# A minibinder against a bacterial macro domain-containing protein

The target was a macro domain-containing protein from bacteria.

Target sequence: MSIKIIQGDITSAAVDAIVNAANPTMLGGGGVDGAIHRAAGPQLLEACRKVPVINGVRCPFGEARITTAGKLPAKFVIHTAGPIYSQSAVPAEVLASSYRNALRLALGNGCKSIALPAISCGVYGYPLDEAAKIAVNVCLEGEFKCLDKIFYLFSEEVANVWLRELNRSM

Starting binder sequence: MTRYGVIYQLDREGRGYLIIIASDAETGRQLALFIVEFPDDTEAEATRRFAAVLGLTAETPEELARLLARHSVDEVREAAERLRR

Structure prediction before any mutation:
């Protein structure tokens, strides 16, 4: 049972599952999503295309989907679409759901370690302090205590916010 | 009552799409989610094309979202389906 914060590139994480901050199409994007697809190679996009589509959507906000990981140093990628902050009336509930569903998929697939980004904190605009509190609180839930959880946060600013929240929650 | 959010985004290859979020205006609960691809359109072009299917004139996703509030989820779903054909 551990939660660690690393300032670094999530694509280098040697874990059982890497979480991707996806959009609901699951067909790639910018930021962390783009970096994950570039590092994984085309096999990741091929796997994402096989996820069923309803109304143009593969992964609704707050939900998660699991695929193989291509060339990433992980067994799986777990894709989740966090809320678009300004467009959700209940963004905290949706963000928590994204984290919980990703963690549950990892457990359901026999994972012992999982790497997590700061879901919704890029172009989706989730305020960092609020997002960190939700992410840390969900990771501390007893259901997930057997997982080793590692946040890979690219910027120093984001990493410091997560570190502060983790220390406050201990 | 239904409230809509409309967002234009680019995929990894620079192709545009609209995300349309229908929510209950009183509770904020999400009622429906639609994605419509506009691979050759800018934000304004995609917005205008979606609006036109419903007989609306809008230049921005925010403006379209306000105008969609007068339409049911089924009407918006049908408009999205027409554009996919």

All structures and effects described here were predicted by computation, and none was measured experimentally.

## The strands facing the target's loops

The first design changed binder glycine 5 to alanine in strand 1, where the glycine had only grazed target Gln87. The variant was predicted to bind more weakly than the parent sequence. No reliable binding pose emerged, perhaps because this position had little room for a side chain.

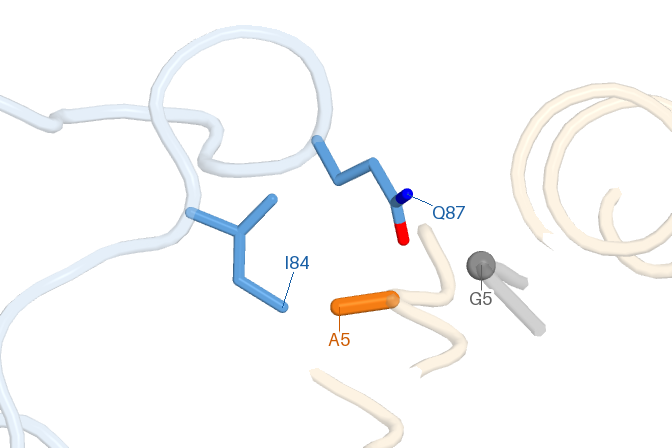
Glycine 5 to alanine near target Ile84 and Gln87, with the old residue in gray, the new one in orange and target residues in blue. Throughout, dashed lines are the polar contacts of just the one model drawn; only those that persist from model to model count as bonds in the text.

The next design changed arginine 12 to histidine and isoleucine 35 to tryptophan. Arg12, in a loop, had rested against target Gly28 and His37. Ile35, in strand 3, had touched target Pro24, Thr25, Gly56 and Val57 and shared a backbone hydrogen bond with Asn55. The computed result was impaired binding. The pose was uncertain; tryptophan may have crowded the target's loops, although neither substitution was tested alone.

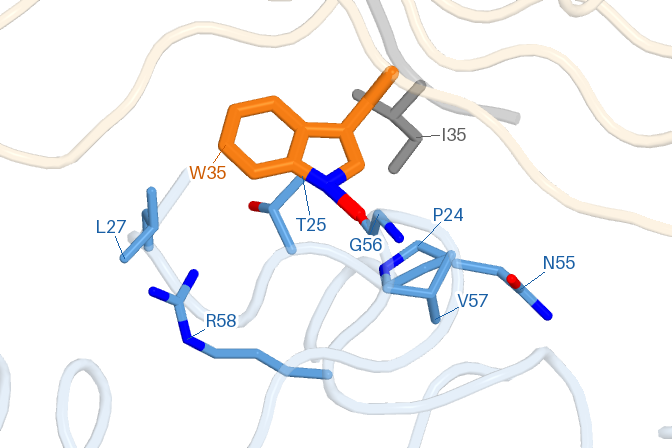
Isoleucine 35 to tryptophan near target Pro24, Thr25, Asn55 and Val57.

Glycine 5 to threonine, phenylalanine 34 to serine and isoleucine 35 to histidine altered the residue beside target Gln87 and two that met target Asn55. The modelled interface was less stable than that of the parent sequence. No dependable pose was found, and the loss could not be assigned to one substitution.

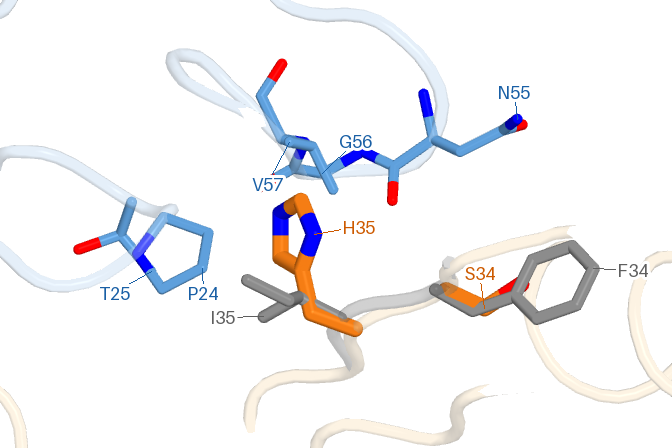
Isoleucine 35 to histidine and phenylalanine 34 to serine, overlaid on the parent pose near target Pro24, Asn55 and Val57.

Isoleucine 21 to glutamine replaced a strand 2 residue lying against target Phe61 and Gln87. Predicted affinity fell far below that of the parent sequence. The binder could not be placed reliably, suggesting that in this sequence background it depended on hydrophobic contact with the Phe61 ring.

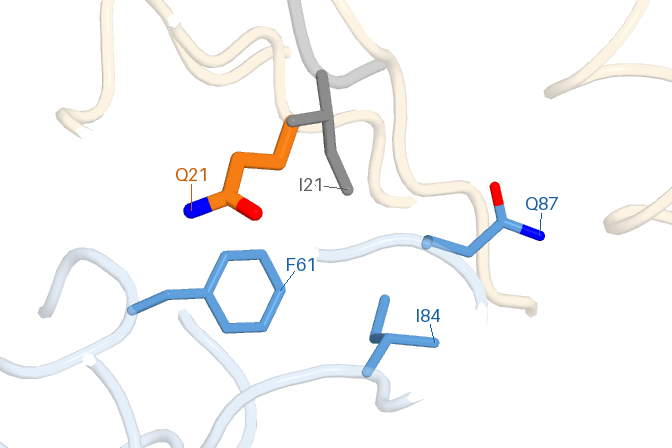
Isoleucine 21 to glutamine near target Phe61, Ile84 and Gln87.

## The position 12 loop and the neighboring strands

Arginine 12 to tyrosine, beside target Gly28 and His37, was combined with isoleucine 19 to tyrosine and arginine 84 to asparagine. Ile19 in strand 2 had touched target Phe61, while Arg84 in helix 3 had hydrogen-bonded to the backbone of target Asn55. Weaker binding than in the parent sequence was expected. The pose was unresolved, though one possible cause was that asparagine could not reach as far as Arg84.

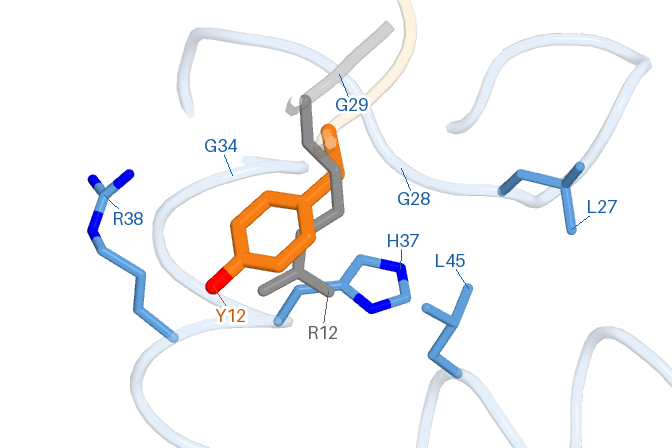
Arginine 12 to tyrosine near target Leu27, Gly28, His37 and Leu45.

Arginine 12 to lysine, at the same loop site, accompanied leucine 33 to arginine. Leu33 in strand 3 had nestled against target Pro24, Val57 and Phe61. A severe impairment of binding was predicted. No convincing pose formed, possibly because a long, charged side chain was costly to bury in that nonpolar patch, although the lysine may have contributed.

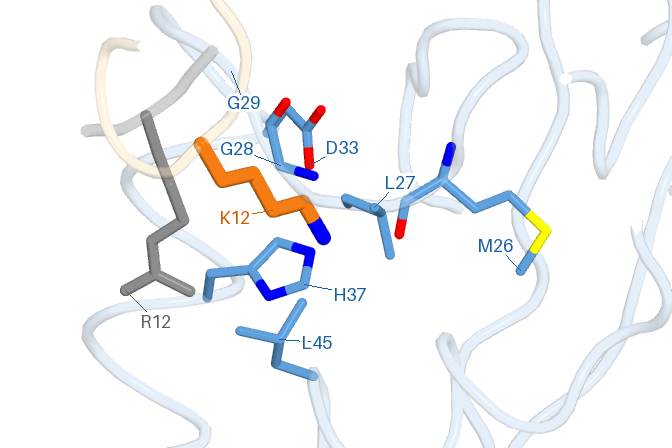
Arginine 12 to lysine, overlaid on the parent pose near target Gly28, Asp33 and His37.

Glycine 5 to leucine placed a larger side chain where the binder had brushed target Gln87. The computed interface lost stability relative to the parent sequence. As with alanine, the pose was doubtful, consistent with a need for glycine's small size or backbone freedom.

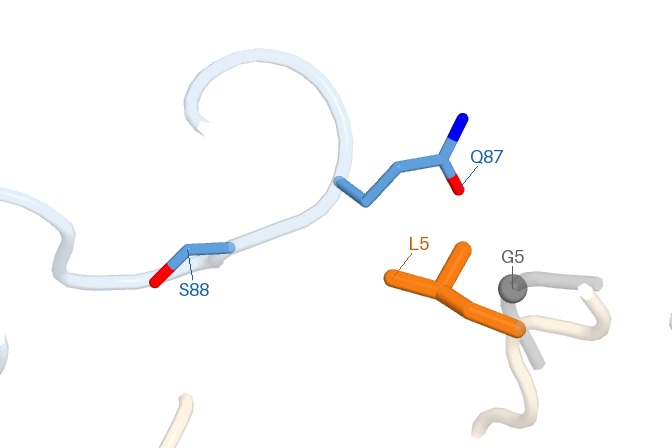
Glycine 5 to leucine near target Gln87 and Ser88.

Valine 6 to leucine was paired with isoleucine 21 to histidine. Val6 in strand 1 had scarcely reached target Gln87, whereas Ile21 had contacted both it and Phe61. Predicted affinity was diminished, and the starting binder remained the parent sequence. No trustworthy contacts were available to explain the loss.

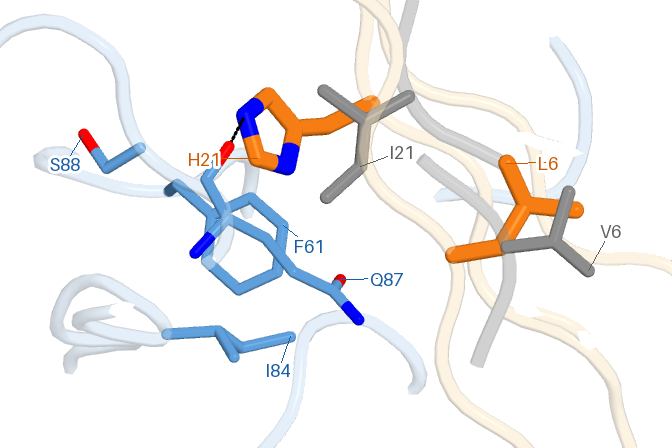
Isoleucine 21 to histidine and valine 6 to leucine near target Phe61, Ile84 and Gln87.

Arginine 12 to isoleucine put a branched, nonpolar residue where arginine had met target Gly28 and His37. This variant was predicted to bind far more strongly and became the parent sequence. Ile12 kept both contacts, added target Gly34 and Leu45, and formed a backbone hydrogen bond with Leu27. Binder Asp11 now touched target Leu27, while binder Glu13 met target Leu45 and formed a salt bridge with Arg49. The compact, uncharged side chain probably let the whole loop settle against the target's helices.

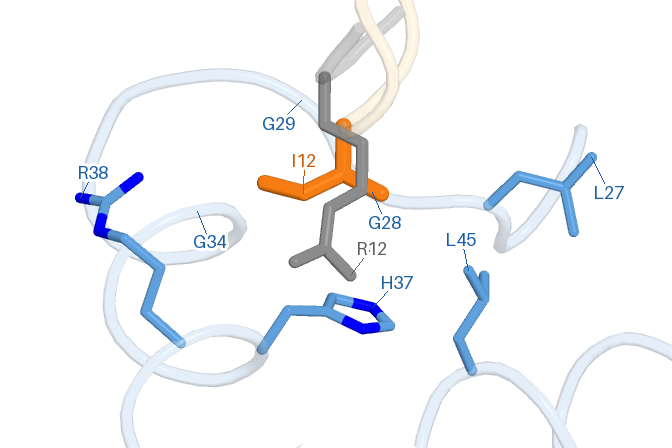
Arginine 12 to isoleucine near target Leu27, Gly28, Gly34, His37 and Leu45.

## The sheet between target Thr25 and Gln87

Isoleucine 7 to tyrosine, isoleucine 21 to asparagine and isoleucine 35 to arginine were made together. Ile7 in strand 1 had contacted target Ile84 and Gln87, Ile21 had met target Phe61 and Gln87, and Ile35 had lain between the target's Pro24 and Val57 loops. Modelled binding was greatly impaired relative to the parent sequence. No credible pose remained, perhaps because three aliphatic contacts were disturbed at once.

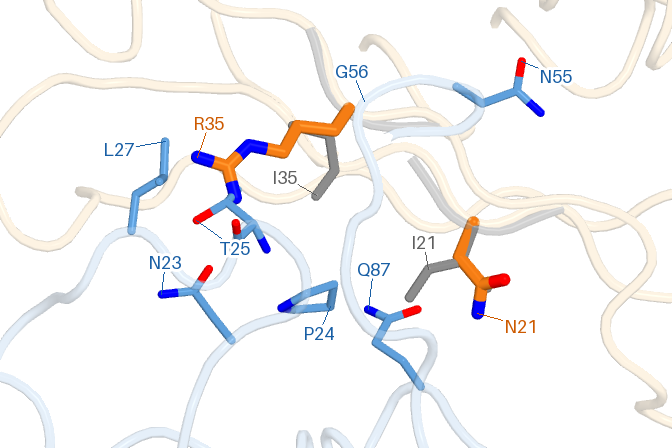
Isoleucine 35 to arginine and isoleucine 21 to asparagine, overlaid on the parent pose near target Pro24, Thr25, Asn55 and Gln87.

Leucine 10 to glutamate, at a strand 1 position that had skimmed target Gly28 and Gly29, was combined with isoleucine 21 to glutamine, beside target Phe61 and Gln87. The predicted interface was less stable, so the parent sequence was kept. Glu10 remained peripheral and Gln21 still touched Phe61. Binder Arg3, Val6 and Gln9 gained hydrogen bonds to target Ser86, Gln87 and Tyr124, respectively. These apparently did not offset the loss of packing by binder Ile7 against target Gln87 and by binder Phe34 against target Asn55.

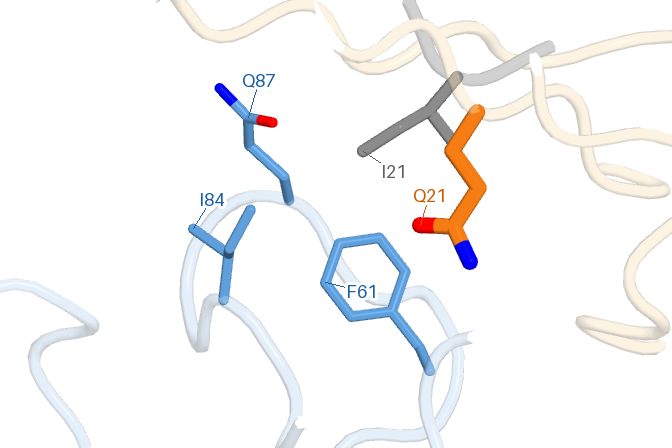
Isoleucine 21 to glutamine beside target Phe61, Ile84 and Gln87.

Leucine 10 to glutamate was then joined by tyrosine 17 to tryptophan and isoleucine 35 to alanine. Tyr17 in strand 2 had hydrogen-bonded to target Asn23 and touched Thr25, while Ile35 had spanned target Pro24, Thr25, Gly56 and Val57. Predicted affinity improved, and all three substitutions entered the parent sequence.

Trp17 lay against target Thr25 and Leu27, and Glu10 again made little contact. Ala35 retained only target Gly56 and the backbone bond to Asn55. Binder Gln9 engaged target Asn23 and Tyr124, while binder Ile7 and Ile21 lost target Gln87. A larger ring at position 17 and a smaller residue at 35 may have reseated the sheet, but their contributions were not separated.

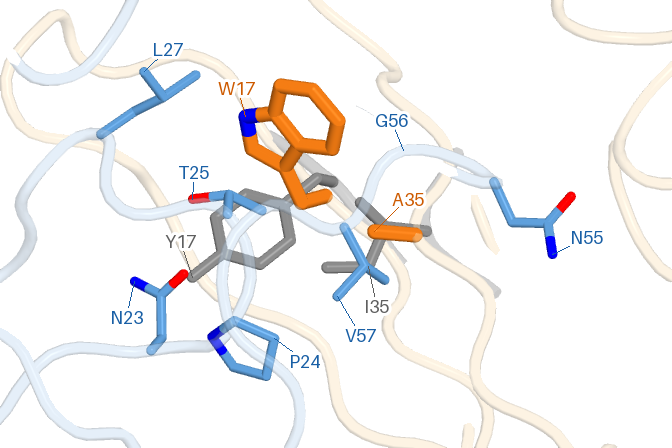
Isoleucine 35 to alanine and tyrosine 17 to tryptophan near target Thr25, Leu27, Asn55 and Gly56.

## Strand 1 and the patch around target Phe61

Arginine 3 to glutamate reversed a charge in strand 1 that had lightly touched target Ser86 through Ala89. Binding was expected to be on par with the parent sequence, which was kept. Glu3 made no persistent contact, suggesting that this position contributed little in that background.

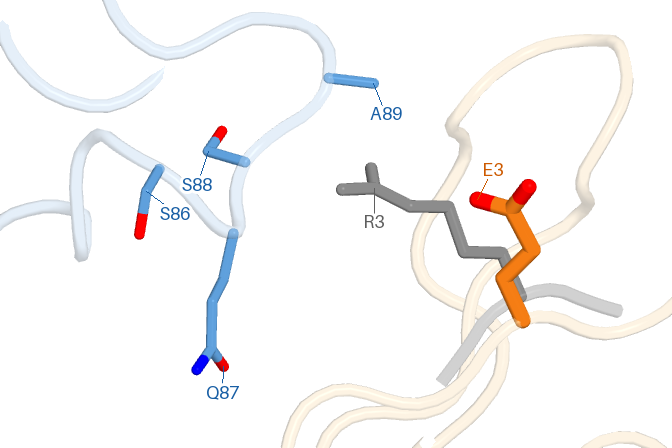
Arginine 3 to glutamate near target Ser86, Gln87, Ser88 and Ala89.

Glutamine 9 to asparagine shortened a strand 1 residue that had touched target Asn23 and Tyr124 and hydrogen-bonded to the latter. Essentially no net effect on binding was predicted, and the substitution was not retained. Asn9 kept Asn23 but bonded to the backbone of target Gly28 instead, while binder Ile19 reached target Thr25. The new contacts probably balanced those lost.

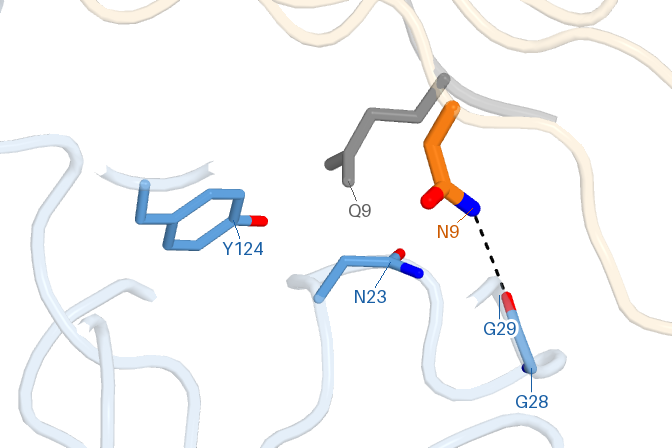
Glutamine 9 to asparagine near target Asn23, Gly28 and Tyr124.

Isoleucine 21 to glutamine was paired with leucine 33 to serine. Both original residues had touched target Phe61, and Leu33 had also met target Pro24, Val57 and Pro60. The modelled interface was more stable, and this design became the parent sequence. Gln21 kept Phe61, whereas Ser33 kept only Val57. Binder Arg3 gained a hydrogen bond to the backbone of target Gln87 and contact with Ala89, and binder Ile19 reached target Thr25. Because Gln21 had fared poorly earlier, its effect seemed to depend on context, perhaps on the room freed at position 33.

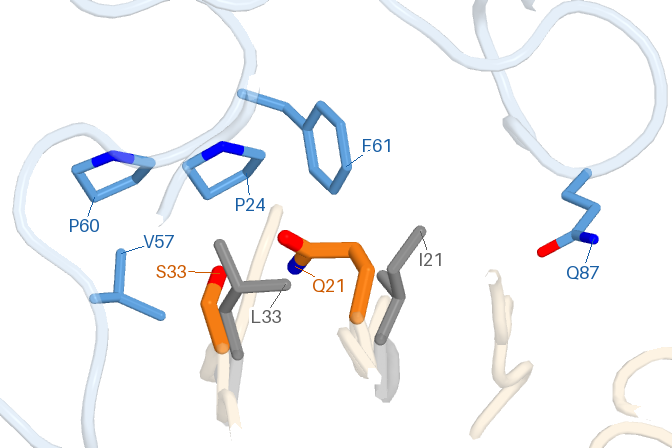
Leucine 33 to serine and isoleucine 21 to glutamine near target Pro24, Val57, Pro60 and Phe61.

Glutamine 9 to glutamate introduced a charge where the amide had met target Asn23 and Tyr124. Predicted affinity was about the same, and the parent sequence stood. Glu9 preserved the Asn23 contact and the Tyr124 hydrogen bond, which may have sufficed, although it no longer packed against Tyr124 and binder Ile12 lost target Gly28.

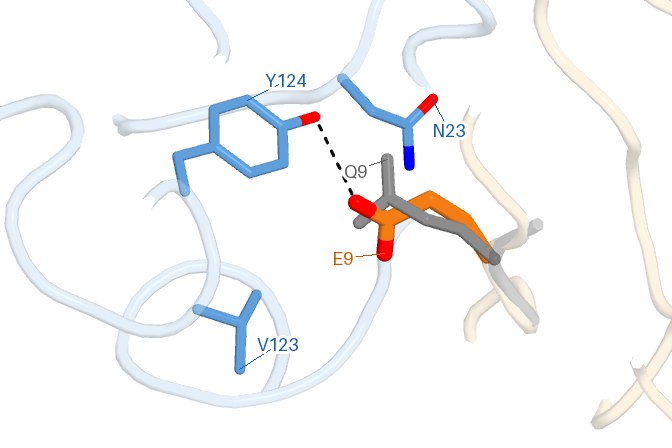
Glutamine 9 to glutamate near target Asn23, Val123 and Tyr124.

## The interface as a whole

The best design carried Glu10, Ile12, Trp17, Gln21, Ser33 and Ala35. Its interface was modelled with confidence, and its predicted binding was far better than that of the starting binder.

Final binder sequence: MTRYGVIYQEDIEGRGWLIIQASDAETGRQLASFAVEFPDDTEAEATRRFAAVLGLTAETPEELARLLARHSVDEVREAAERLRR

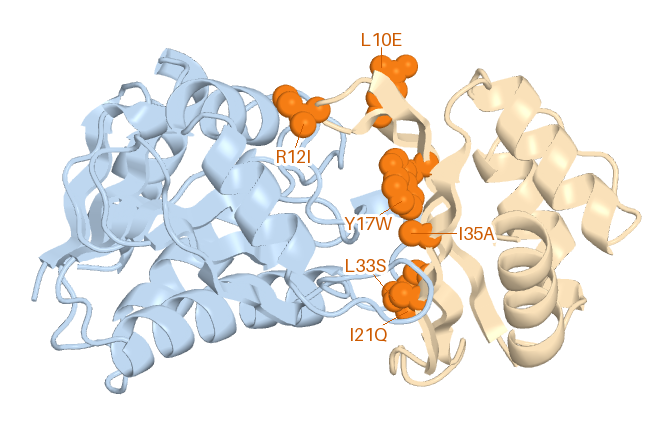
The final complex, with the target in pale blue, the binder in pale orange and the substituted side chains as orange spheres.

The predictions most clearly favored a branched, nonpolar isoleucine at binder position 12, against target His37 and Leu45, with binder Glu13 paired to target Arg49. In combination, they favored a large aromatic residue at 17 over target Thr25 and Leu27, and small residues at 33 and 35. Hydrophobic binder Ile7 and Ile19 covered target Ile84 and Phe61, while binder Phe34, Arg84 and the backbone of Ala35 held target Asn55. Binder position 9 accepted several hydrogen-bonding side chains, and position 3 tolerated charge reversal when tested.

The predictions argued against replacing binder Gly5 and, less directly, against large aromatic or positively charged residues at 33 and 35. A polar residue at 21 was favored only as glutamine alongside Ser33 and the earlier retained substitutions, so it was best treated as part of that set.